The starting design is a 79-residue minibinder modelled against a PIN domain-containing protein from Nostocales. Its short strand pairs with a target strand, while its two helices lie against the target's helices.

Target: MRLEGRIKQAFPSALIVVPENIVQLMTNHPNDRHVLAAAVVAKANIIVTSNLKHFQDRDLAPWQIQAKSPDEFLTELYYLYPEQVIEVLQLQSQSLKKPPMSFIELLELLSREAPRFTSNIKSQI

Starting design: EDFEKILKENPGFDEGKYIVFLFGGDDPADDFPGPAPKNEDDLEDFFDASDDSEEAIKARIKFRLRQLLFFLRELLKKQ

Co-folded model of the target and the binder:
Amino acid sequence: MRLEGRIKQAFPSALIVVPENIVQLMTNHPNDRHVLAAAVVAKANIIVTSNLKHFQDRDLAPWQIQAKSPDEFLTELYYLYPEQVIEVLQLQSQSLKKPPMSFIELLELLSREAPRFTSNIKSQI
Amino acid sequence: EDFEKILKENPGFDEGKYIVFLFGGDDPADDFPGPAPKNEDDLEDFFDASDDSEEAIKARIKFRLRQLLFFLRELLKKQ
């Protein structure tokens, strides 16, 4: 079993039941229409994803939803709530046991997917 | 100015109204909003520190990003 499959089985987060008739109303990439439909049902305004090409603005705008990369989203969130973002990162680092990660080590791990976010934080410490 | 622009262009940003979709592909339900496990030590038993494959590294990064985004969402909802 692939590592992603093991993570999904170990943490089966609450599922949003998405009716098929709602999925069929979405016009974004067919493989990810269920994701957009889930955002609509959950009344979310932002989808945070690395797969932006499947969520074009013209397909999201009717639902008042935007797609953002983790890097862009976290960068903007850090600008708005710098102390809260730092607090959460420190708590996340302190929760890690296998292996333990320092605050800096956690930032280095995240930097591959969120390089601007982590760079901005490093410049302030 | 930039602060007000970000909030105006991203309604719900400061209220935690976002979902996360990072593990795409086989089962999209894993990326949807929902309660996180209270104890993540069990998942850390699945990470083999000696597994340096690109797939394993990417999955670890995506999991920590999802965890971070979930914790931030919970914090923002409490404001």
């Amino acid at each position: 079993m692939r590592l992603e499959g093991r993570i999904k089985q170990a943490f089966p987060s609450a599922l949003i039941v998405v009716p098929e008739n709602i999925v069929q109303l979405m016009t974004n990439h067919p493989n990810d229409r269920h994701v957009l439909a889930a955002a609509v049902v959950a009344k979310a305004n932002i989808i945070v994803t690395s797969n932006l090409k499947h969520f074009q603005d013209r397909d999201l705008a009717p639902w008042q939803i935007q797609a953002k990369s983790p890097d862009e989203f976290l960068t903007e969130l850090y600008y708005l709530y710098p102390e809260q973002v730092i607090e959460v990162l420190q708590l996340q680092s302190q929760s890690l046991k296998k292996p333990p990660m320092s605050f800096i080590e956690l930032l280095e791990l995240l930097s591959r997917e969120a390089p601007r976010f982590t760079s901005n934080i490093k410049s302030q410490i | 100015e930039d602060f007000e622009k970000i909030l105006k262009e991203n309604p719900g940003f400061d209220e935690g109204k976002y979902i996360v979709f990072l593990f795409g592909g086989d089962d999209p339900a894993d990326d949807f909003p929902g309660p996180a496990p209270k104890n993540e030590d069990d998942l850390e038993d699945f990470f083999d520190a000696s597994d340096d494959s690109e797939e394993a590294i990417k999955a670890r990064i995506k999991f920590r990003l999802r965890q971070l985004l979930f914790f931030l969402r919970e914090l923002l909802k409490k404001q």

The binder's strand, including Tyr18, Ile19 and Phe21, runs beside target residues Ile46 to Thr49. Its first helix meets target Tyr79 and Leu80, and its second rests leucines on a largely hydrophobic surface. All structures and effects here are computed from structure predictions, not measured. Mutations are always in the binder, and each mutant is made from, and compared with, the best design so far, called the template.

Problem: What does Lys17Arg/Tyr18Arg do at the beginning of the strand?

Solution: Predicted affinity falls. Tyr18 lies against target Ile46, Val48 and Phe73, whereas Arg18 moves to target Ala44 and Asn45, and Arg17 loses the lysine's backbone hydrogen bonds. The strand appears to slip, perhaps because a charge suits that hydrophobic patch poorly.

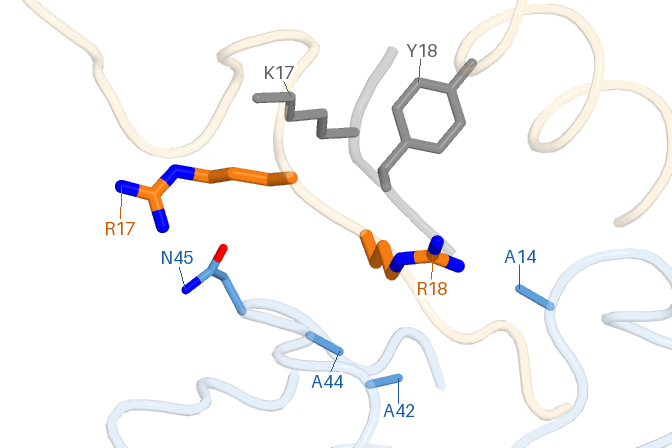
Lys17Arg/Tyr18Arg near target Ala44 and Asn45, with the old binder laid onto the new pose, old side chains gray, new ones orange and target residues blue. Here and below, any dashes link polar atoms that lie close in one sampled model; a bond that most other predictions lack is treated as absent in the text.

Problem: How does Leu22Tyr/Ala29Gly fare?

Solution: It lowers predicted affinity. Leu22 touches target Thr49 and Pro70, but Tyr22 takes up Phe21's place by target Asp32, Val35 and Phe55, suggesting another slip. Position 29 has no lasting contact either way.

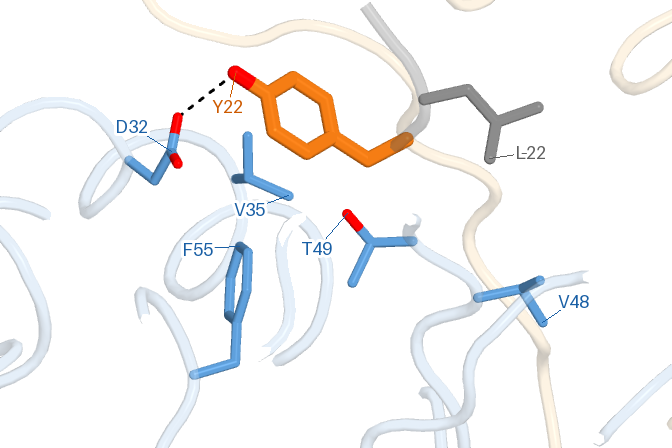
Leu22Tyr near target Asp32, Val35 and Phe55, with the old binder laid onto the new pose.

Problem: What follows from Val20Phe/Pro28Lys?

Solution: Predicted affinity drops. Phe20 leans on target Val48, which the valine only grazes, and position 28 stays clear of the target. These contacts do not explain the loss.

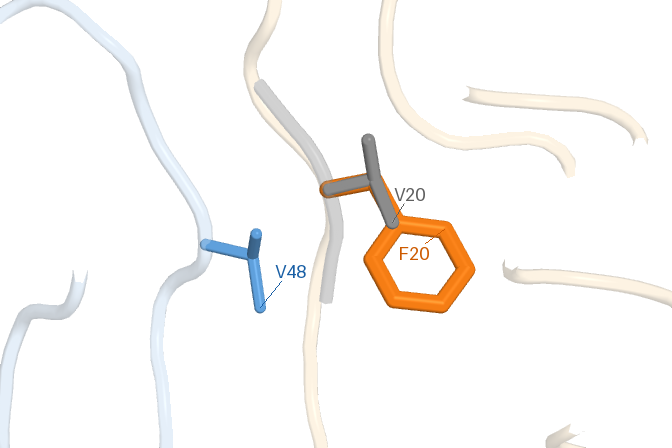
Val20Phe beside target Val48.

Problem: What happens with Phe13Tyr/Ile61Glu?

Solution: Predicted affinity falls steeply, and the binder can no longer be placed reliably. In the template, Phe13 sits among target Ile46, Phe73, Leu77 and Leu80, and Ile61 meets target Leu109, Arg112 and Glu113. A hydroxyl in the first site or a carboxylate near Glu113 could each be costly.

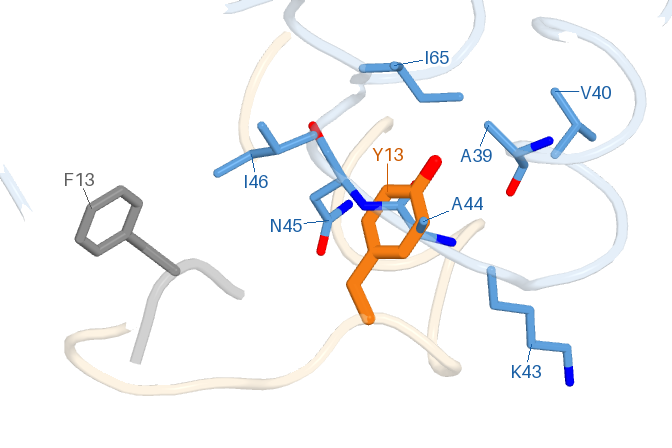
Phe13Tyr with target Lys43, Asn45 and Ile46, the mutant laid onto the template's pose.

Problem: And with Phe13Val/Pro37Arg?

Solution: Predicted affinity declines. The binder shifts, and Val13 leaves the hydrophobic site, only brushing target Lys43. Valine may be too small, though Arg37 also gives up the proline's contact with target Phe11.

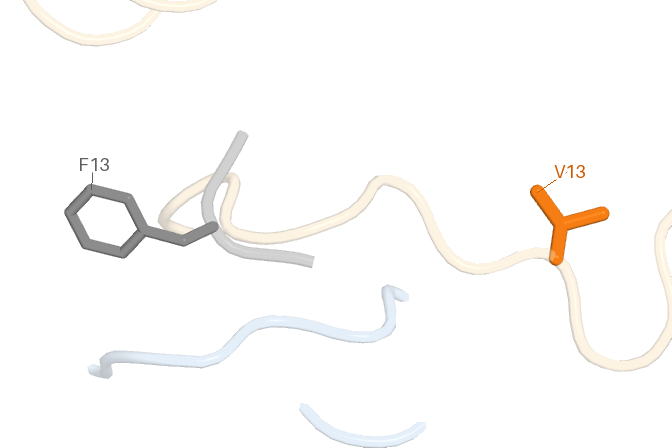
Phe13Val, with the old binder laid onto the new pose and no target residue near enough to draw.

Problem: What does Leu65Met/Leu72Ala do in the second helix?

Solution: The mutant loses predicted affinity. Met65 keeps the leucine's partners and adds target Ala114, but Ala72 cannot match Leu72's packing against target Leu77, Val85 and Val88. The unfilled space is the likelier cause.

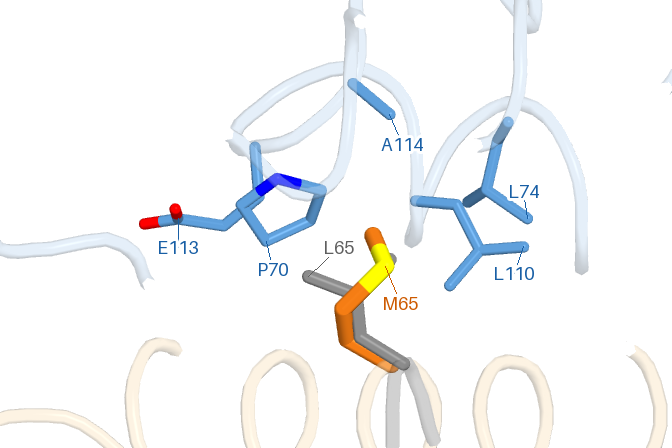
Leu65Met among target Pro70, Leu110, Glu113 and Ala114.

Problem: What comes of Phe21Asp/Gln67Glu?

Solution: Predicted affinity rises, and this mutant becomes the template. The binder settles differently, and Asp21 gives up the ring's contact with target Phe55 but keeps the backbone bonds and adds a hydrogen bond to target Thr49. That may outweigh sitting near the like-charged target Asp32. Glu67 still bonds to target Gln92, and neither mutation can be credited alone.

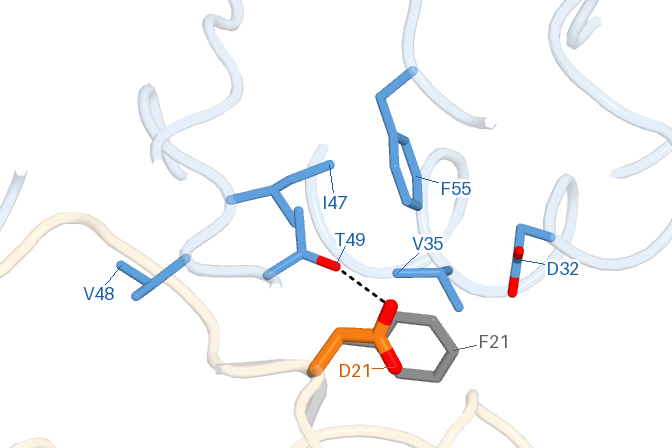
Phe21Asp near target Asp32, Val35, Thr49 and Phe55.

Problem: How does the new template respond to Leu22Ala/Pro33Leu?

Solution: With a large fall in predicted affinity. Ala22 loses target Thr49 and Pro70, Leu33 loses target Ile16 and Val17, and the binder's Asp21 drops its backbone bond to Thr49. The loop following the strand seems to come loose.

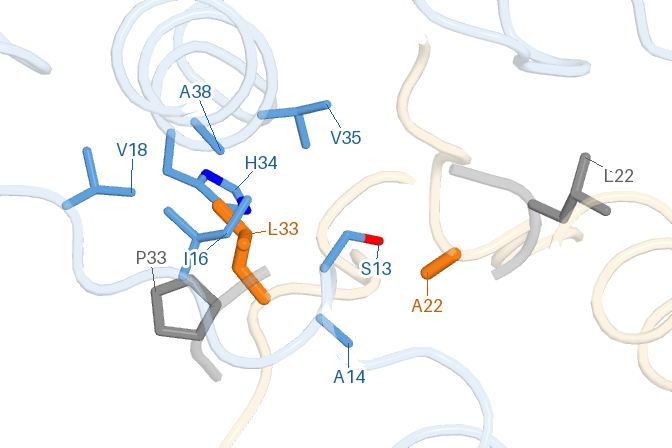
Leu22Ala/Pro33Leu with target Ile16, His34 and Val35.

Problem: What is the effect of Phe32Gln/Gln79Tyr?

Solution: Predicted affinity goes down. Phe32 covers target His34, Val35 and Ala38, while Gln32 touches target Leu15 instead. Position 79 stays marginal, so the lost aromatic packing is the more plausible reason.

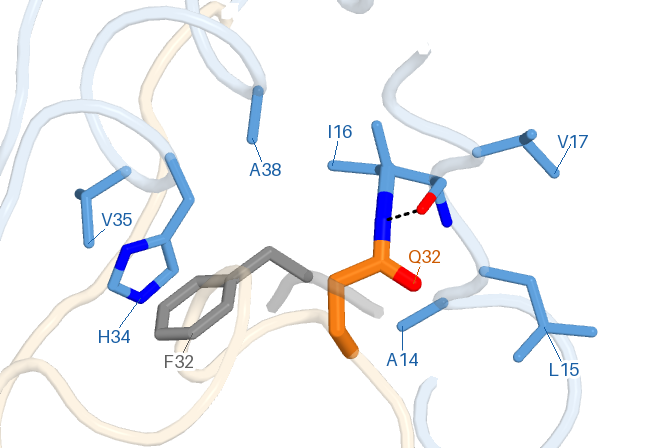
Phe32Gln near target Leu15, His34, Val35 and Ala38.

Problem: What about Leu65Val/Glu67Ser?

Solution: Predicted affinity is lower. Val65 still meets target Leu110 and Glu113, but position 67 now bonds to target Gln92 through its backbone, and the binder's Arg64 loses its own bond there. Valine's weak preference for helices may also contribute.

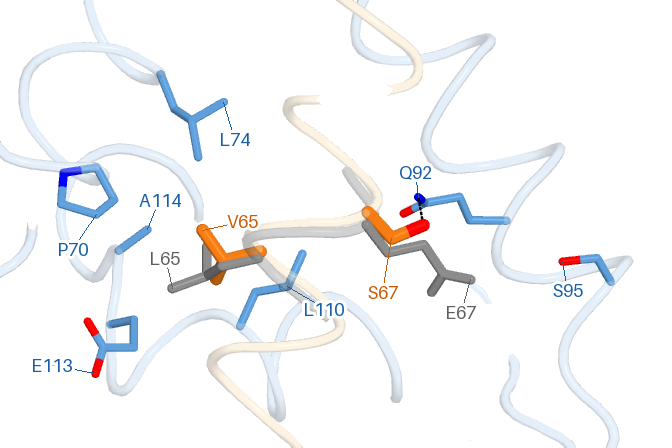
Leu65Val/Glu67Ser near target Gln92, Leu110 and Glu113.

Problem: Where does Ile19Asn/Arg64Gln lead?

Solution: To a fall in predicted affinity. Asn19 keeps the strand pairing but loses target Ala38 and Ile47, and the binder's Phe32 lets go of its patch. Gln64 adds a hydrogen bond to target Gln92, so suspicion rests mainly on the polar side chain at 19.

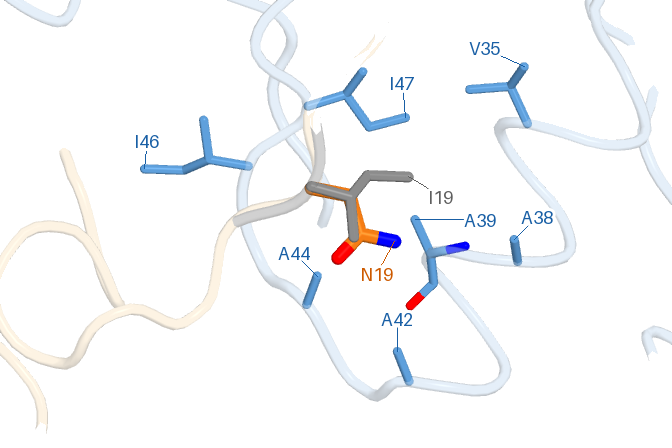
Ile19Asn among target Ala38, Ala39 and Ile47.

Problem: What does Glu1Met/Phe13Ile bring?

Solution: A rise in predicted affinity, and both mutations enter the template. Where Glu1 has no lasting partner, Met1 rests on target Tyr79 and bonds to it through the backbone. In the adjusted pose, Ile13 gives up target Ile46 and Glu76 but holds Phe73, Leu77 and Leu80. The new terminal contact may help while isoleucine fills enough of the site.

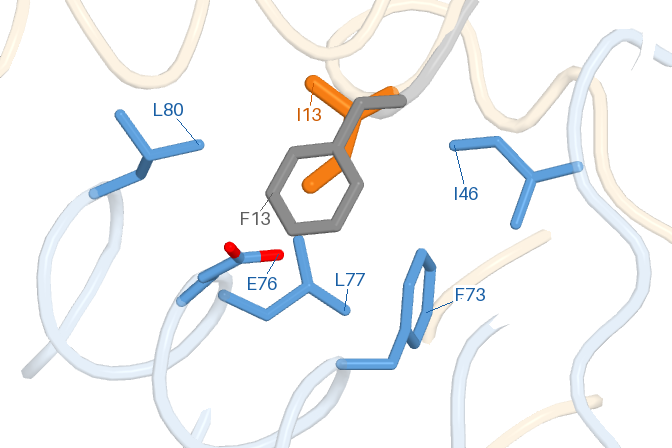
Phe13Ile beside target Phe73, Leu77 and Leu80.

Problem: How does Asp21Thr/Pro33Ile compare?

Solution: Predicted affinity falls sharply. Thr21 removes the like-charge pairing with target Asp32 and keeps the backbone bonds, while Ile33 gains target Ile16 and Val35. These contacts hardly explain the loss, though the binder's Asp31 now approaches target Asp32. Both mutants lacking Pro33 fare much worse, hinting that its rigidity shapes the loop.

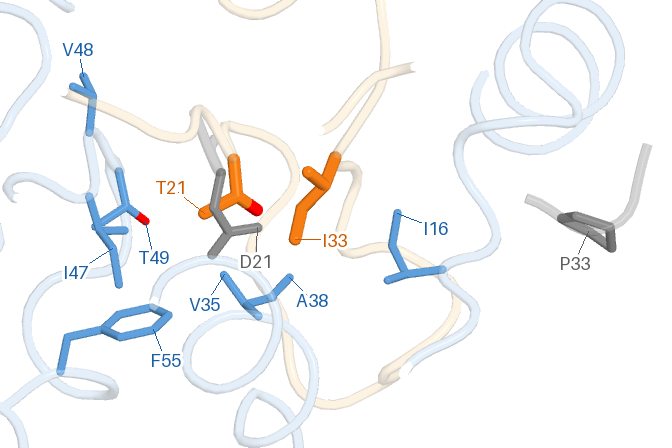
Asp21Thr/Pro33Ile near target Ile16, Val35 and Thr49.

Problem: What changes with Lys17Ser/Pro37Glu?

Solution: Predicted affinity holds about level, and the template stays. Ser17 preserves the strand pairing and adds hydrogen bonds to target Lys43 and Asn45, while Glu37 only skims target Lys8. The new bonds may simply replace bonds to water.

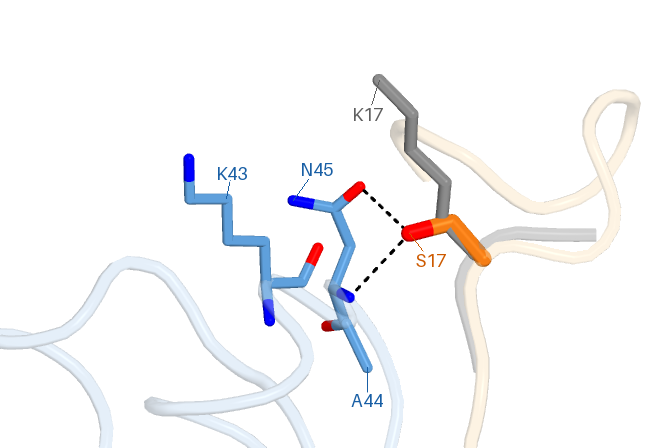
Lys17Ser beside target Lys43, Ala44 and Asn45.

Problem: What results from Ile13Leu/Glu44Pro?

Solution: Predicted affinity decreases. Leu13 keeps the isoleucine's partners and adds target Ile46, but Pro44 loses the glutamate's contact with target Lys98. Removing an acid beside that lysine, or stiffening the loop, may be responsible.

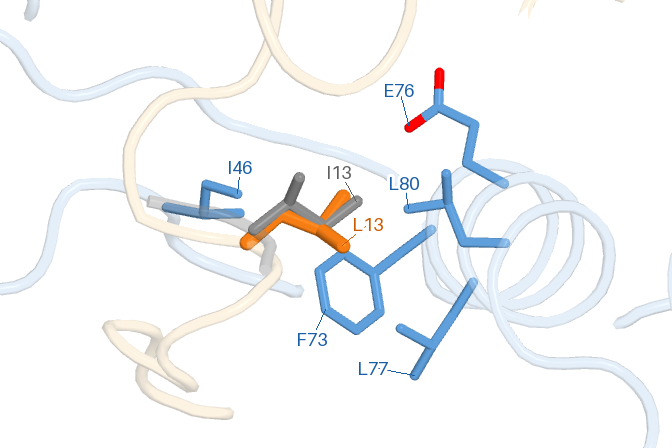
Ile13Leu among target Ile46, Phe73, Leu77 and Leu80.

Problem: What does Phe3Lys/Arg64Asn do?

Solution: It raises predicted affinity and becomes the template. Lys3 keeps target Leu80 and adds Tyr79, presumably through its hydrocarbon stem. Asn64 trades target Leu96 for Leu106 and adds a hydrogen bond to Gln92, while the binder's Arg60 gains one to the backbone of target Lys98. Gln64 makes the same contacts in a mutant that loses ground, so the credit remains uncertain.

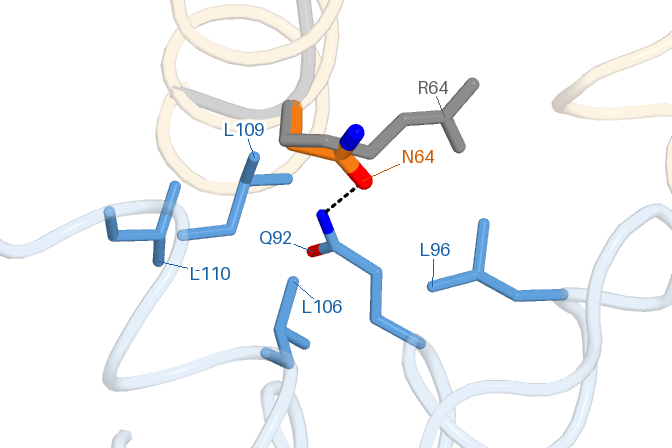
Arg64Asn near target Gln92, Leu96, Leu106 and Leu109.

Problem: How does Val20Gly/Asp21Asn turn out?

Solution: Predicted affinity falls. Asn21 avoids the like charge of target Asp32 and still bonds to Thr49, but loses a backbone bond to target Ser50. The binder's Leu22 also leaves Thr49. Gly20, like the valine, scarcely meets target Val48, yet its flexibility may loosen the strand.

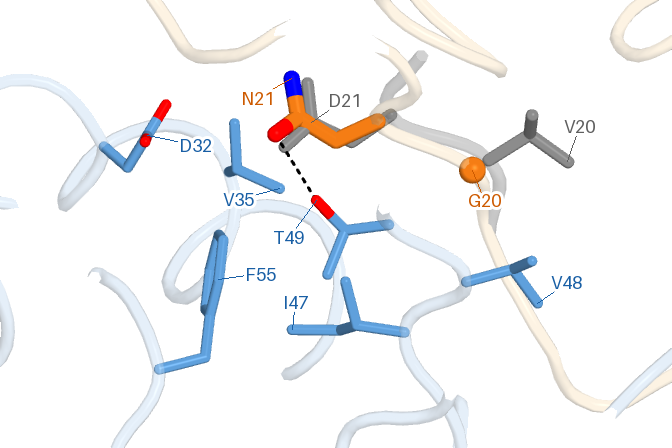
Val20Gly/Asp21Asn near target Asp32, Val48 and Thr49.

The best design overall is therefore Glu1Met/Phe3Lys/Phe13Ile/Phe21Asp/Arg64Asn/Gln67Glu, with a predicted affinity far above the starting design's and a confidently modelled interface.

Final design: MDKEKILKENPGIDEGKYIVDLFGGDDPADDFPGPAPKNEDDLEDFFDASDDSEEAIKARIKFNLRELLFFLRELLKKQ

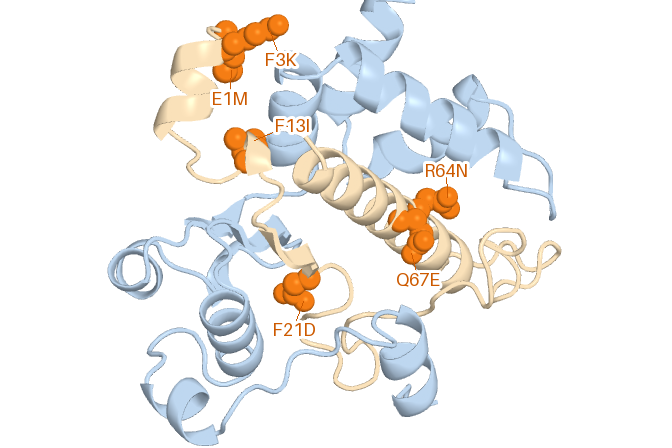
The final complex, with the target pale blue, the binder pale orange and the side chains that differ from the start as orange spheres.

Because the mutations come in pairs, preferences at single positions are inferences. The predictions favor a binder strand held in register along target Asn45 to Ser50, with aromatic Tyr18 and hydrophobic Ile19 covering the flanking nonpolar surfaces, Asp21 bonding to target Thr49, and Leu22 reaching target Pro70. They also favor a sizeable hydrophobic side chain at 13, such as isoleucine, against target Phe73, Leu77 and Leu80, with Met1 and Lys3 meeting target Tyr79.

Along the second helix, the favored pattern is Ile61 and leucines at 65, 68, 69 and 72 on the target's helical surface, with a polar side chain at 64 bonding to target Gln92. In the loops, the predictions favor keeping Pro33, Phe32 and an acid near target Lys98. They argue against polar or charged replacements at 18, 19 and 61, small side chains at 13, 22 and 72, and glycine within the strand.